The target is a peptidase M23 domain-containing protein from Micrococcales.

Target sequence: MRIPVRRLAAIAAAAALWAWPVAAPHPIARPYLAPAGPYGPGHRGIDIRAPAGAEVRAPADGVVHFAGVVVDRPVLSIDHGGGVLSSYEPVVTTLAEGDVVRRGQVIGTLAAGHCTAGTCLHFGVRVDGRYVSPLLFLGGQPRAVLLPP

Starting nanobody, numbered sequentially along the chain: QVQLVESGGGLVQPGGSLRLSCAASGFTDLIDYLAWFRQAPGKEREGVSWLHLDDGSPTYVDSVKDRFTISRHNANNTVYLQMNMLKPEDTAIYYCAALELGPGGGPYRRPDYWGQGTQVTVSS

Backbone model:
């Protein structure tokens, strides 16, 4: 009779669909395209159109898995548990690996340079080390999209 | 069990050219780049070039820019390094490598998977 009810209530509220990582309107400039093989070309996420400097927000609770420049691009990734990772590029952030983030929290700002016409956020989702369409987690999932790898 | 197998190394005169190949296979987890590294005698391995798997964007260290070209053959999961205008300083064991996203960043991040290497020797 001493269990902190606040912790349990907060966990239960986190089961909803993911929030979009940028504010509406957020049209998709490039859809997900599964690579033909693990090393082949494709589109390992979606490109969401947004202005440079736009706030990027965590779509769900998690822990920063990676924040830094990979080769030539600022990249942020978040571990959401259950084998689910999300990634964001090009995103400038002050967060570091191990930082706890909450759904809706600002996690960085969108840098220029990803889309050839305008500015886009590349938003990727991995489940158990395999890329999936982020739309499976966002509120735009077609009924027939959930295919096994 | 990512497997990376290099080929195409050899002996070449200064100013010459070689084309290295890297055949990639196996299950991959969070791989975003294939890359070439090299290790000259008595030196640590250093990055040479990186290929971003989604869009094919190449990156090069300054010492090889305009001489080396990284590319991919879409049909067979093979990455190439075309090396032109070779210099004695390019003598090294060349390694194919694969990078996952991880803590920290930058072009100097140590790869998660390596091939066994192929020798390139540039001498007159």
């Amino acid at each position: 009779m001493r269990i902190p009810v606040r912790r349990l209530a907060a966990i239960a509220a986190a089961a909803a669909l993911w929030a979009w990582p940028v504010a509406a309107p957020h049209p998709i400039a490039r859809p997900y395209l599964a690579p033909a093989g693990p090393y082949g070309p494709g589109h390992r996420g979606i490109d969401i159109r947004a202005p440079a400097g736009a706030e990027v927000r965590a779509p769900a609770d998690g822990v920063v898995h990676f924040a830094g420049v990979v080769v030539d691009r600022p990249v942020l990734s978040i571990d959401h548990g259950g084998g689910v990772l999300s990634s964001y590029e090009p995103v400038v952030t002050t967060l570091a690996e191990g930082d706890v983030v909450r759904r809706g929290q600002v996690i960085g700002t969108l840098a220029a340079g990803h889309c050839t016409a305008g500015t886009c956020l590349h938003f990727g989702v991995r489940v158990d080390g395999r890329y999936v369409s982020p739309l499976l987690f966002l509120g735009g999932q077609p009924r027939a999209v959930l295919l096994p790898p | 069990q990512v497997q990376l197998v290099e080929s195409g190394g050899g002996l070449v005169q200064p100013g010459g050219s070689l084309r290295l190949s890297c055949a990639a296979s196996g299950f991959t987890d969070l791989i975003d780049y294939l890359a070439w590294f090299r290790q000259a005698p008595g030196k640590e391995r250093e990055g040479v070039s990186w290929l971003h798997l989604d869009d094919g964007s190449p990156t090069y260290v300054d010492s090889v820019k305009d001489r080396f070209t990284i590319s991919r053959h879409n049909a067979n999961n093979t990455v190439y390094l075309q090396m032109n205008m070779l210099k004695p300083e390019d003598t090294a064991i060349y390694y194919c490598a694969a990078l996952e996203l991880g803590p920290g960043g930058g072009p100097y991040r140590r790869p998660d998977y390596w091939g066994q290497g192929t020798q390139v020797t540039v001498s007159s």

All structures and binding changes described here are computational predictions, not experimental observations.

## Round 1: positions 52 and 53

In the binder's CDR2 loop, the predicted effect of His52 to Arg and Leu53 to Asn on binding is detrimental. In the parent sequence, meaning the best design so far, His52 hydrogen-bonds to target Arg73, while Leu53 rests against target Tyr39 and bonds through its backbone to target Arg44. The variant cannot be placed reliably. Repulsion between arginines and loss of a nonpolar contact are both plausible causes.

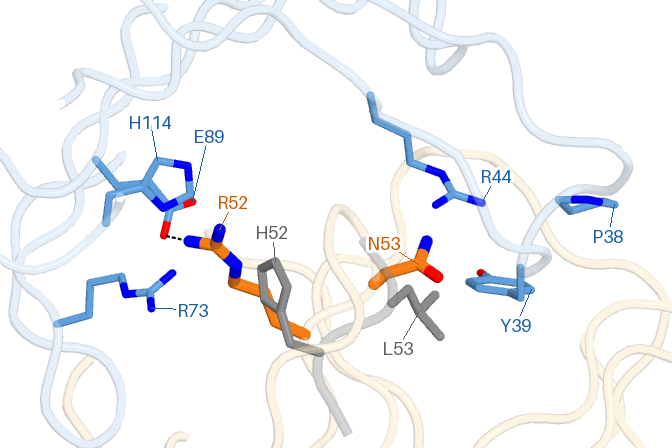
His52 to Arg and Leu53 to Asn, with old side chains gray, new ones orange, and target residues, including Tyr39, Arg44 and Arg73, blue. In every panel, a dashed line is a polar contact in that particular model; only those that persist from model to model count as bonds in the text.

## Round 2: positions 52 and 58

His52 to Lys with Pro58 to Thr is flagged in the prediction as looser than the parent sequence. Binder Pro58 has no lasting target contact, and again no dependable complex emerges. Both rounds put a positive charge at a position facing target Arg73, which suggests repulsion, though neither tests it alone.

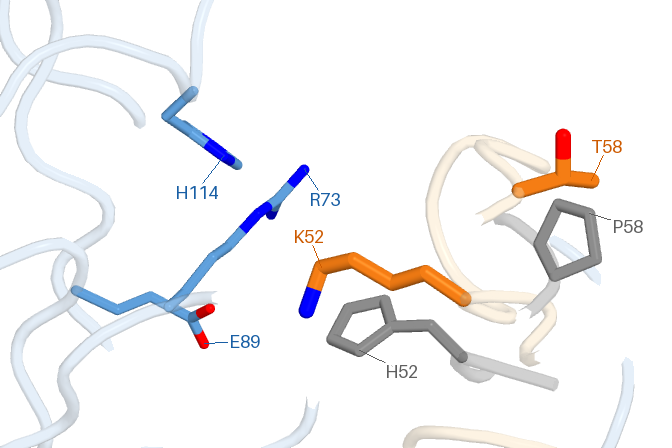
His52 to Lys and Pro58 to Thr, with target Arg73, Glu89 and His114.

## Round 3: positions 108 and 110

Computed against the parent sequence, Tyr108 to Gly and Arg110 to Pro in CDR3 are positive for binding, and both are kept. Neither position steadily touches the target before or after. Binder Asp32 even loses its salt bridge to target Arg126, and binder His52 leaves target Arg73, so the contacts do not explain the gain.

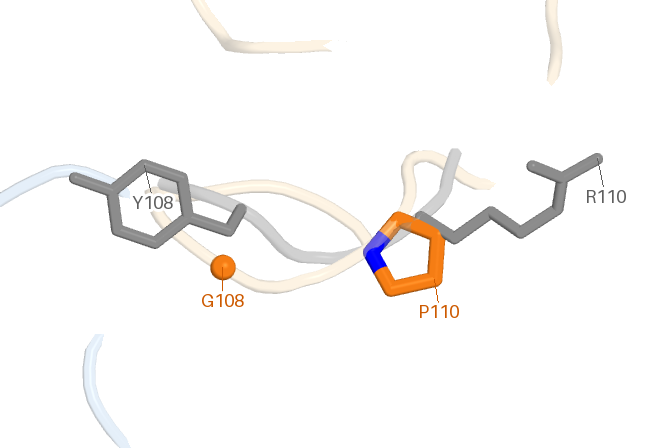
Tyr108 to Gly and Arg110 to Pro, with no target residue near enough to draw.

## Round 4: position 102

The predicted effect of Gly102 to Phe in CDR3 is favorable, and it joins the parent sequence. Glycine only grazes target Phe66 and Val70, whereas the new ring lies against target His65, Phe66, Ser77 and Arg126. This lone substitution probably helps by covering surface that glycine cannot reach, outweighing the lost contact between binder Ile31 and target Tyr39.

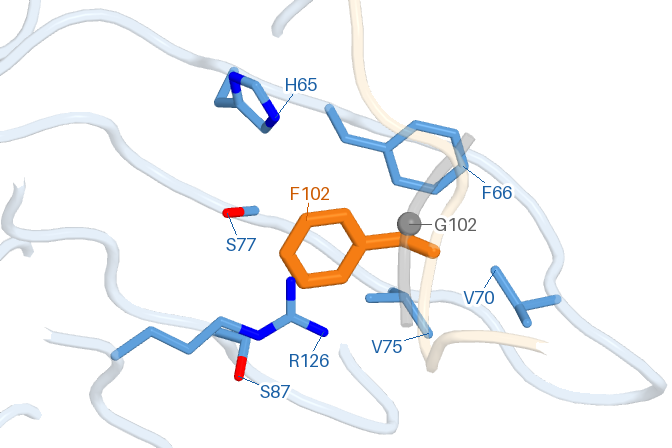
Gly102 to Phe, with target residues including His65, Phe66, Ser77 and Arg126.

## Round 5: positions 29 and 55

Asp29 to Ser in CDR1 with Asp55 to Arg in CDR2 is expected to bind more loosely, so the parent sequence stands. Ser29 trades a salt bridge with target Arg130 for a hydrogen bond to the backbone of target Gly129. Where Asp55 only brushes target Arg30, Arg55 bonds to target His114 but sits near target Arg73. Making the binder more positive probably suits this arginine-rich surface poorly.

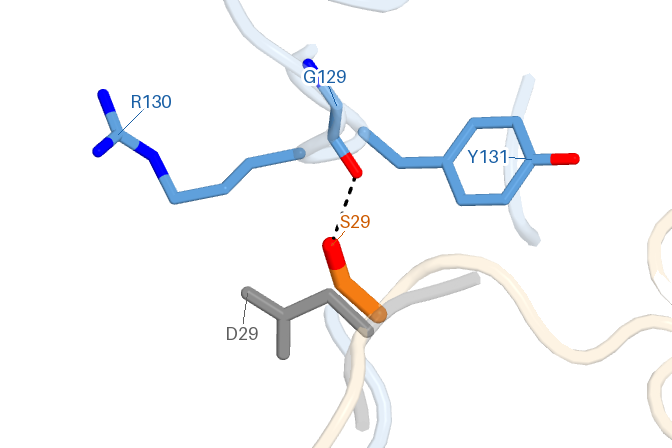
Asp29 to Ser, with target Gly129, Arg130 and Tyr131.

## Round 6: positions 53 and 101

Computed against the parent sequence, Leu53 to Met and Leu101 to Ile are strongly negative for binding. Position 53 gives up target Tyr39, and position 101 moves from target Val75 and Glu89 to Val70. The backbones of binder Ser25 and Gly26 also lose their hydrogen bonds to target Tyr39. Both substitutions remain hydrophobic, so shape is the likelier problem.

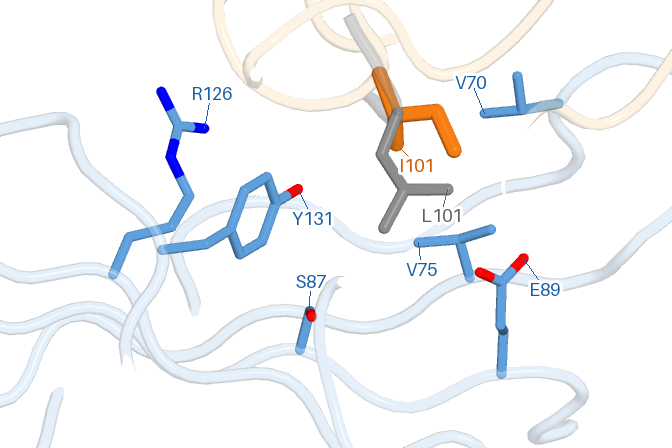
Leu101 to Ile, with target residues including Val70, Val75 and Glu89.

## Round 7: positions 50 and 53

The modelled effect of Trp50 to Met and Leu53 to Tyr on binding is highly detrimental. Met50 keeps tryptophan's contact with target Val71 and adds target Val70 and Arg73. Tyr53 leaves target Tyr39 for Arg44 and the backbone of Pro38. The whole binder shifts, and its Ala24 and Ser25 also part from target Tyr39, a loss the new contacts apparently cannot repay.

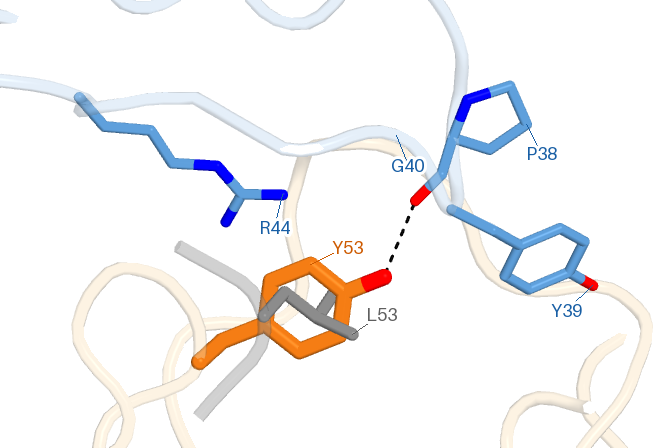
Leu53 to Tyr, with target Pro38, Tyr39, Gly40 and Arg44.

## Round 8: positions 34 and 100

Leu34 to Met with Glu100 to Asp is flagged in the prediction as tighter than the parent sequence, and both carry forward. The shorter Asp100 keeps the salt bridge to target Arg126. Met34 largely withdraws from target Tyr39, while binder Ile31 regains that tyrosine and binder Arg72 loses a hydrogen bond to its backbone. A shorter acid may hold the bridge with less flexibility, but neither substitution can be credited alone.

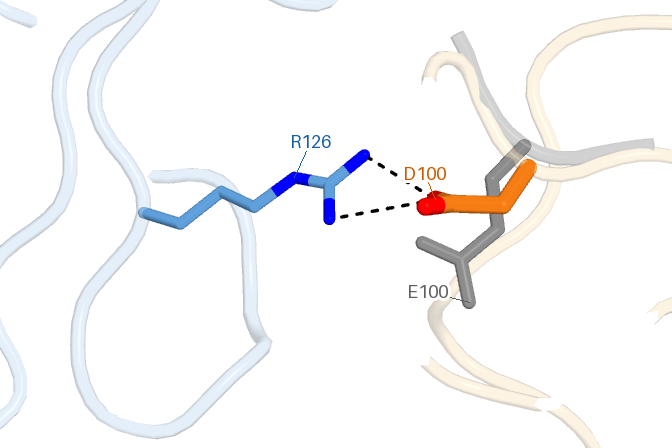
Glu100 to Asp, with target Arg126.

## Round 9: positions 30 and 33

Computed against the parent sequence, Leu30 to Phe and Tyr33 to Val are strongly negative for binding. Leu30 sits against target Gly129, which the bulkier Phe30 hardly meets. Tyr33 contacts target Val71 and hydrogen-bonds to target Arg73; valine, short and lacking a hydroxyl, only grazes Val71. The salt bridge from binder Asp32 to target Arg126, present again in the parent sequence, also breaks.

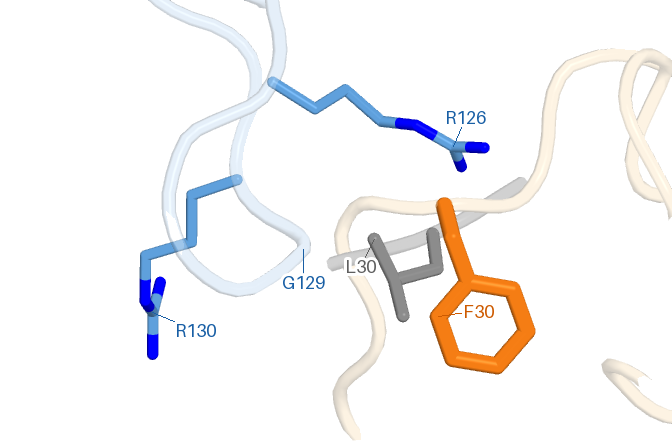
Leu30 to Phe, with target Arg126, Gly129 and Arg130.

## Round 10: positions 102 and 109

The predicted effect of Phe102 to Gly and Arg109 to Lys is highly detrimental. Removing the ring sacrifices packing against target His65, Phe66, Ser77 and Leu85. Lys109, though still positive, keeps neither arginine's salt bridge to target Glu97 nor its bond to the backbone of target His65. Round 4 suggests that the missing ring accounts for at least part of the drop.

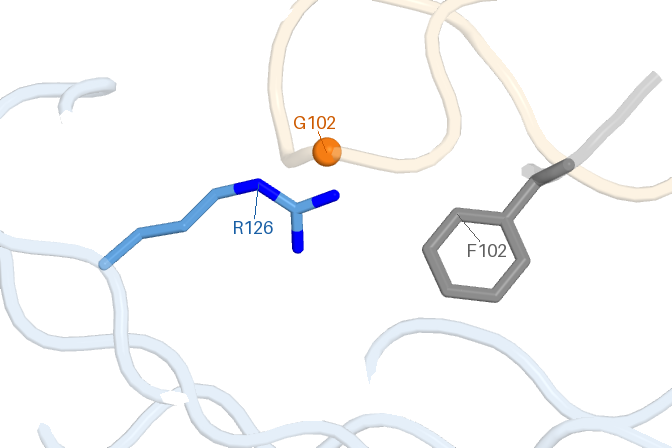
Phe102 to Gly, with target Arg126 and the old binder laid onto the new pose.

## Round 11: positions 29 and 31

Asp29 to Phe with Ile31 to Pro is expected to bind far more loosely than the parent sequence. Position 29 moves from target Arg130 to Gly129. Ile31 touches target Tyr39 and bonds through its backbone to target Arg44, and Pro31 does neither. Binder Gly26 and Thr28 lose target Tyr39 too, suggesting a disturbance along CDR1.

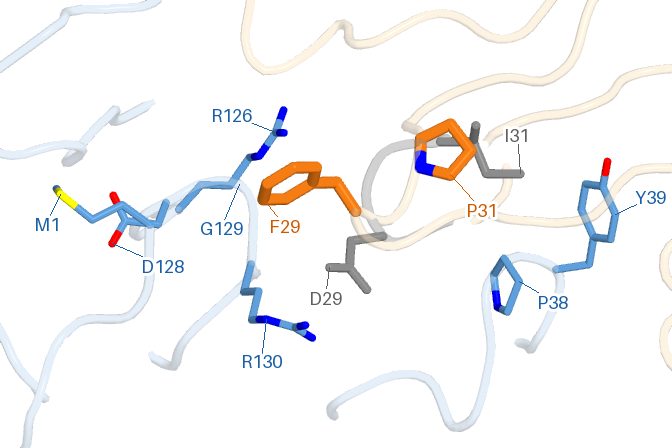
Asp29 to Phe and Ile31 to Pro, with target residues including Pro38, Tyr39, Gly129 and Arg130.

## Round 12: positions 54 and 102

Computed against the parent sequence, Asp54 to Asn and Phe102 to Leu are strongly negative for binding. Asp54 grips the target's Gly42 to Arg44 stretch through hydrogen bonds and a salt bridge to Arg44. Neutral Asn54 retains a bond to that arginine's backbone and reaches target His122, but loses the bridge. Leu102 touches target Leu85 and Arg126 without the ring's packing against target His65, Phe66 and Ser77. Either loss could be responsible.

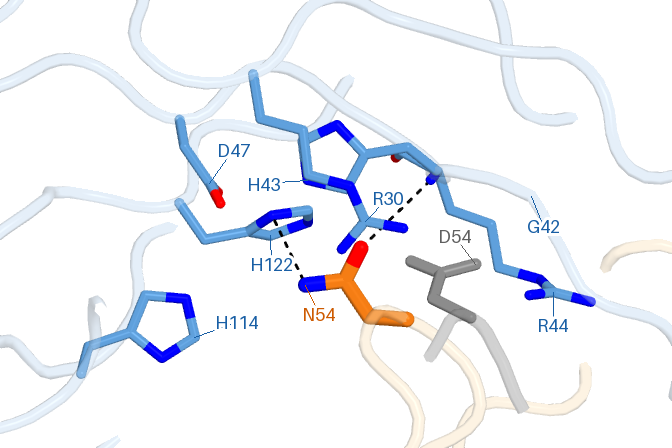
Asp54 to Asn, with target residues including Gly42, His43, Arg44 and His122.

## Round 13: positions 54 and 55

The modelled effect of Asp54 to Ala and Asp55 to Leu is highly detrimental, and the variant has no trustworthy placement. Binder Asp55 scarcely meets the target, so the likelier cause is removal of the Asp54 carboxylate that pairs with target Arg44, although losing two negative charges may matter in itself.

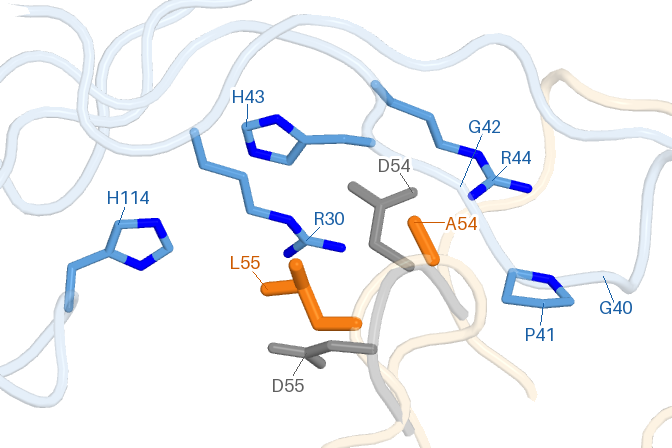
Asp54 to Ala and Asp55 to Leu laid onto the earlier design's pose, with target residues including Arg30, Gly42, His43 and Arg44.

## Round 14: positions 27 and 30

Phe27 to Tyr with Leu30 to Ser is flagged in the prediction as tighter than the parent sequence, and both are kept. Position 27 goes from no steady contact to brushing target Pro38 and Arg130. Where Leu30 simply leans on target Gly129, Ser30 hydrogen-bonds to its backbone and contacts target Arg126. A small polar residue seems to suit this spot, though Tyr27 may contribute.

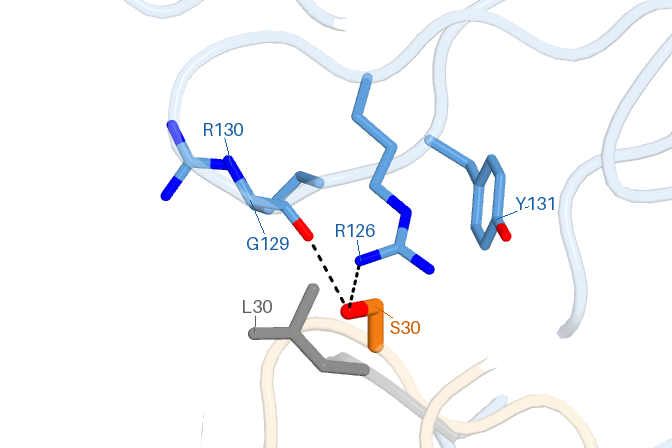
Leu30 to Ser, with target Arg126, Gly129, Arg130 and Tyr131.

## Round 15: position 109

Computed against the parent sequence, Arg109 to Tyr is negative for binding. Here Arg109 only skims target His65 and Phe66, whereas Tyr109 settles against Phe66, and binder Tyr27 gains a hydrogen bond to target Arg130. These added contacts leave the decline unexplained.

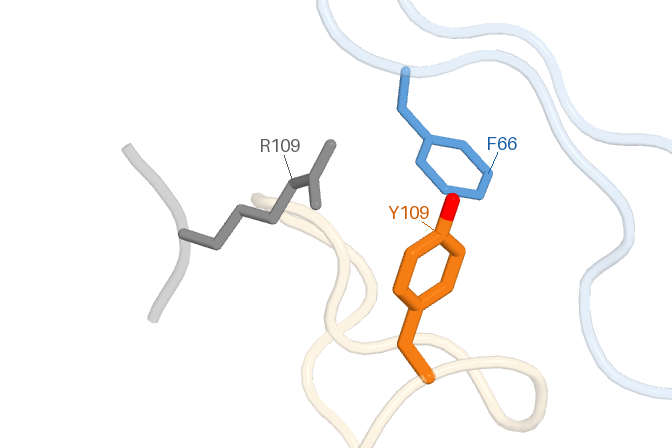
Arg109 to Tyr, with target Phe66 and the old binder laid onto the new pose.

## Round 16: position 31

The predicted effect of Ile31 to Pro alone is highly detrimental. Pro31 keeps the backbone hydrogen bond to target Arg44 and adds contact with target Pro38 and Tyr39. However, binder Ser25 and Gly26 lose their bonds to that tyrosine, and binder Asp29 leaves target Arg130. Proline's constrained backbone probably distorts CDR1, which also fits round 11.

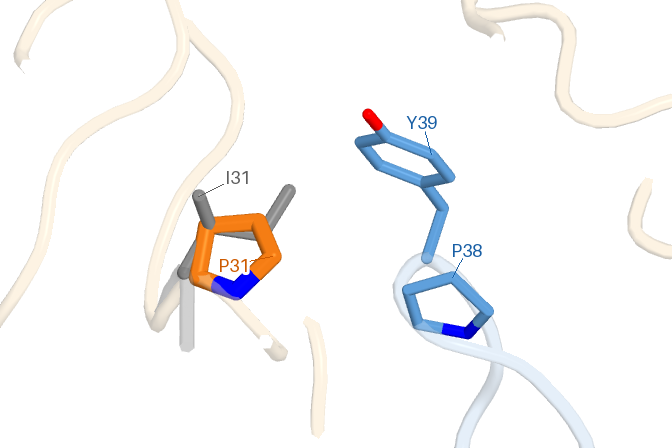
Ile31 to Pro, with target Pro38 and Tyr39.

## The resulting design

The best design comes from round 14 and is predicted to bind far better than the start, with a confidently modelled interface. It carries Phe27 to Tyr, Leu30 to Ser, Leu34 to Met, Glu100 to Asp, Gly102 to Phe, Tyr108 to Gly and Arg110 to Pro.

Final sequence: QVQLVESGGGLVQPGGSLRLSCAASGYTDSIDYMAWFRQAPGKEREGVSWLHLDDGSPTYVDSVKDRFTISRHNANNTVYLQMNMLKPEDTAIYYCAALDLFPGGGPGRPPDYWGQGTQVTVSS

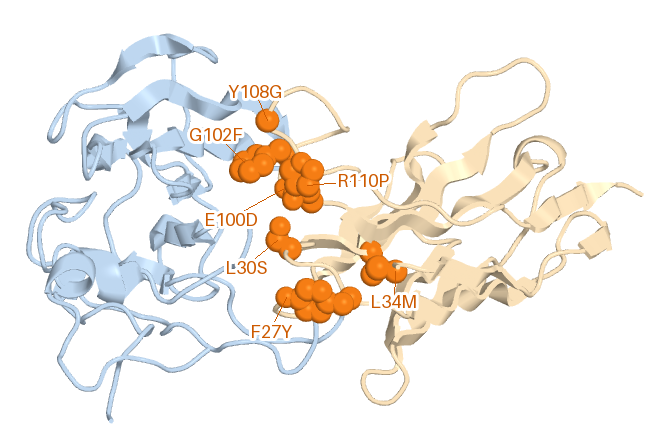
The final complex, with the target pale blue, the binder pale orange and side chains that differ from the start as orange spheres.

The predictions favor an aromatic ring at binder position 102, against target His65 and Phe66, the only gain traced to a single substitution. They also favor acids facing target arginines: Asp54 at Arg44, and Asp32 and Asp100 at Arg126. Paired substitutions point more tentatively to a small polar residue at binder position 30, aromatics at 33 and 50 against target Val71, and leucines at 53 and 101 against target Tyr39 and Val75, respectively.

They disfavor positive charge at binder positions 52 and 55 near target Arg73, proline at 31, and replacing Arg109. The hydrogen bonds from the backbones of binder Ser25 and Gly26 to target Tyr39 look worth preserving, since several of the largest predicted losses break one or both, even while gaining contacts elsewhere.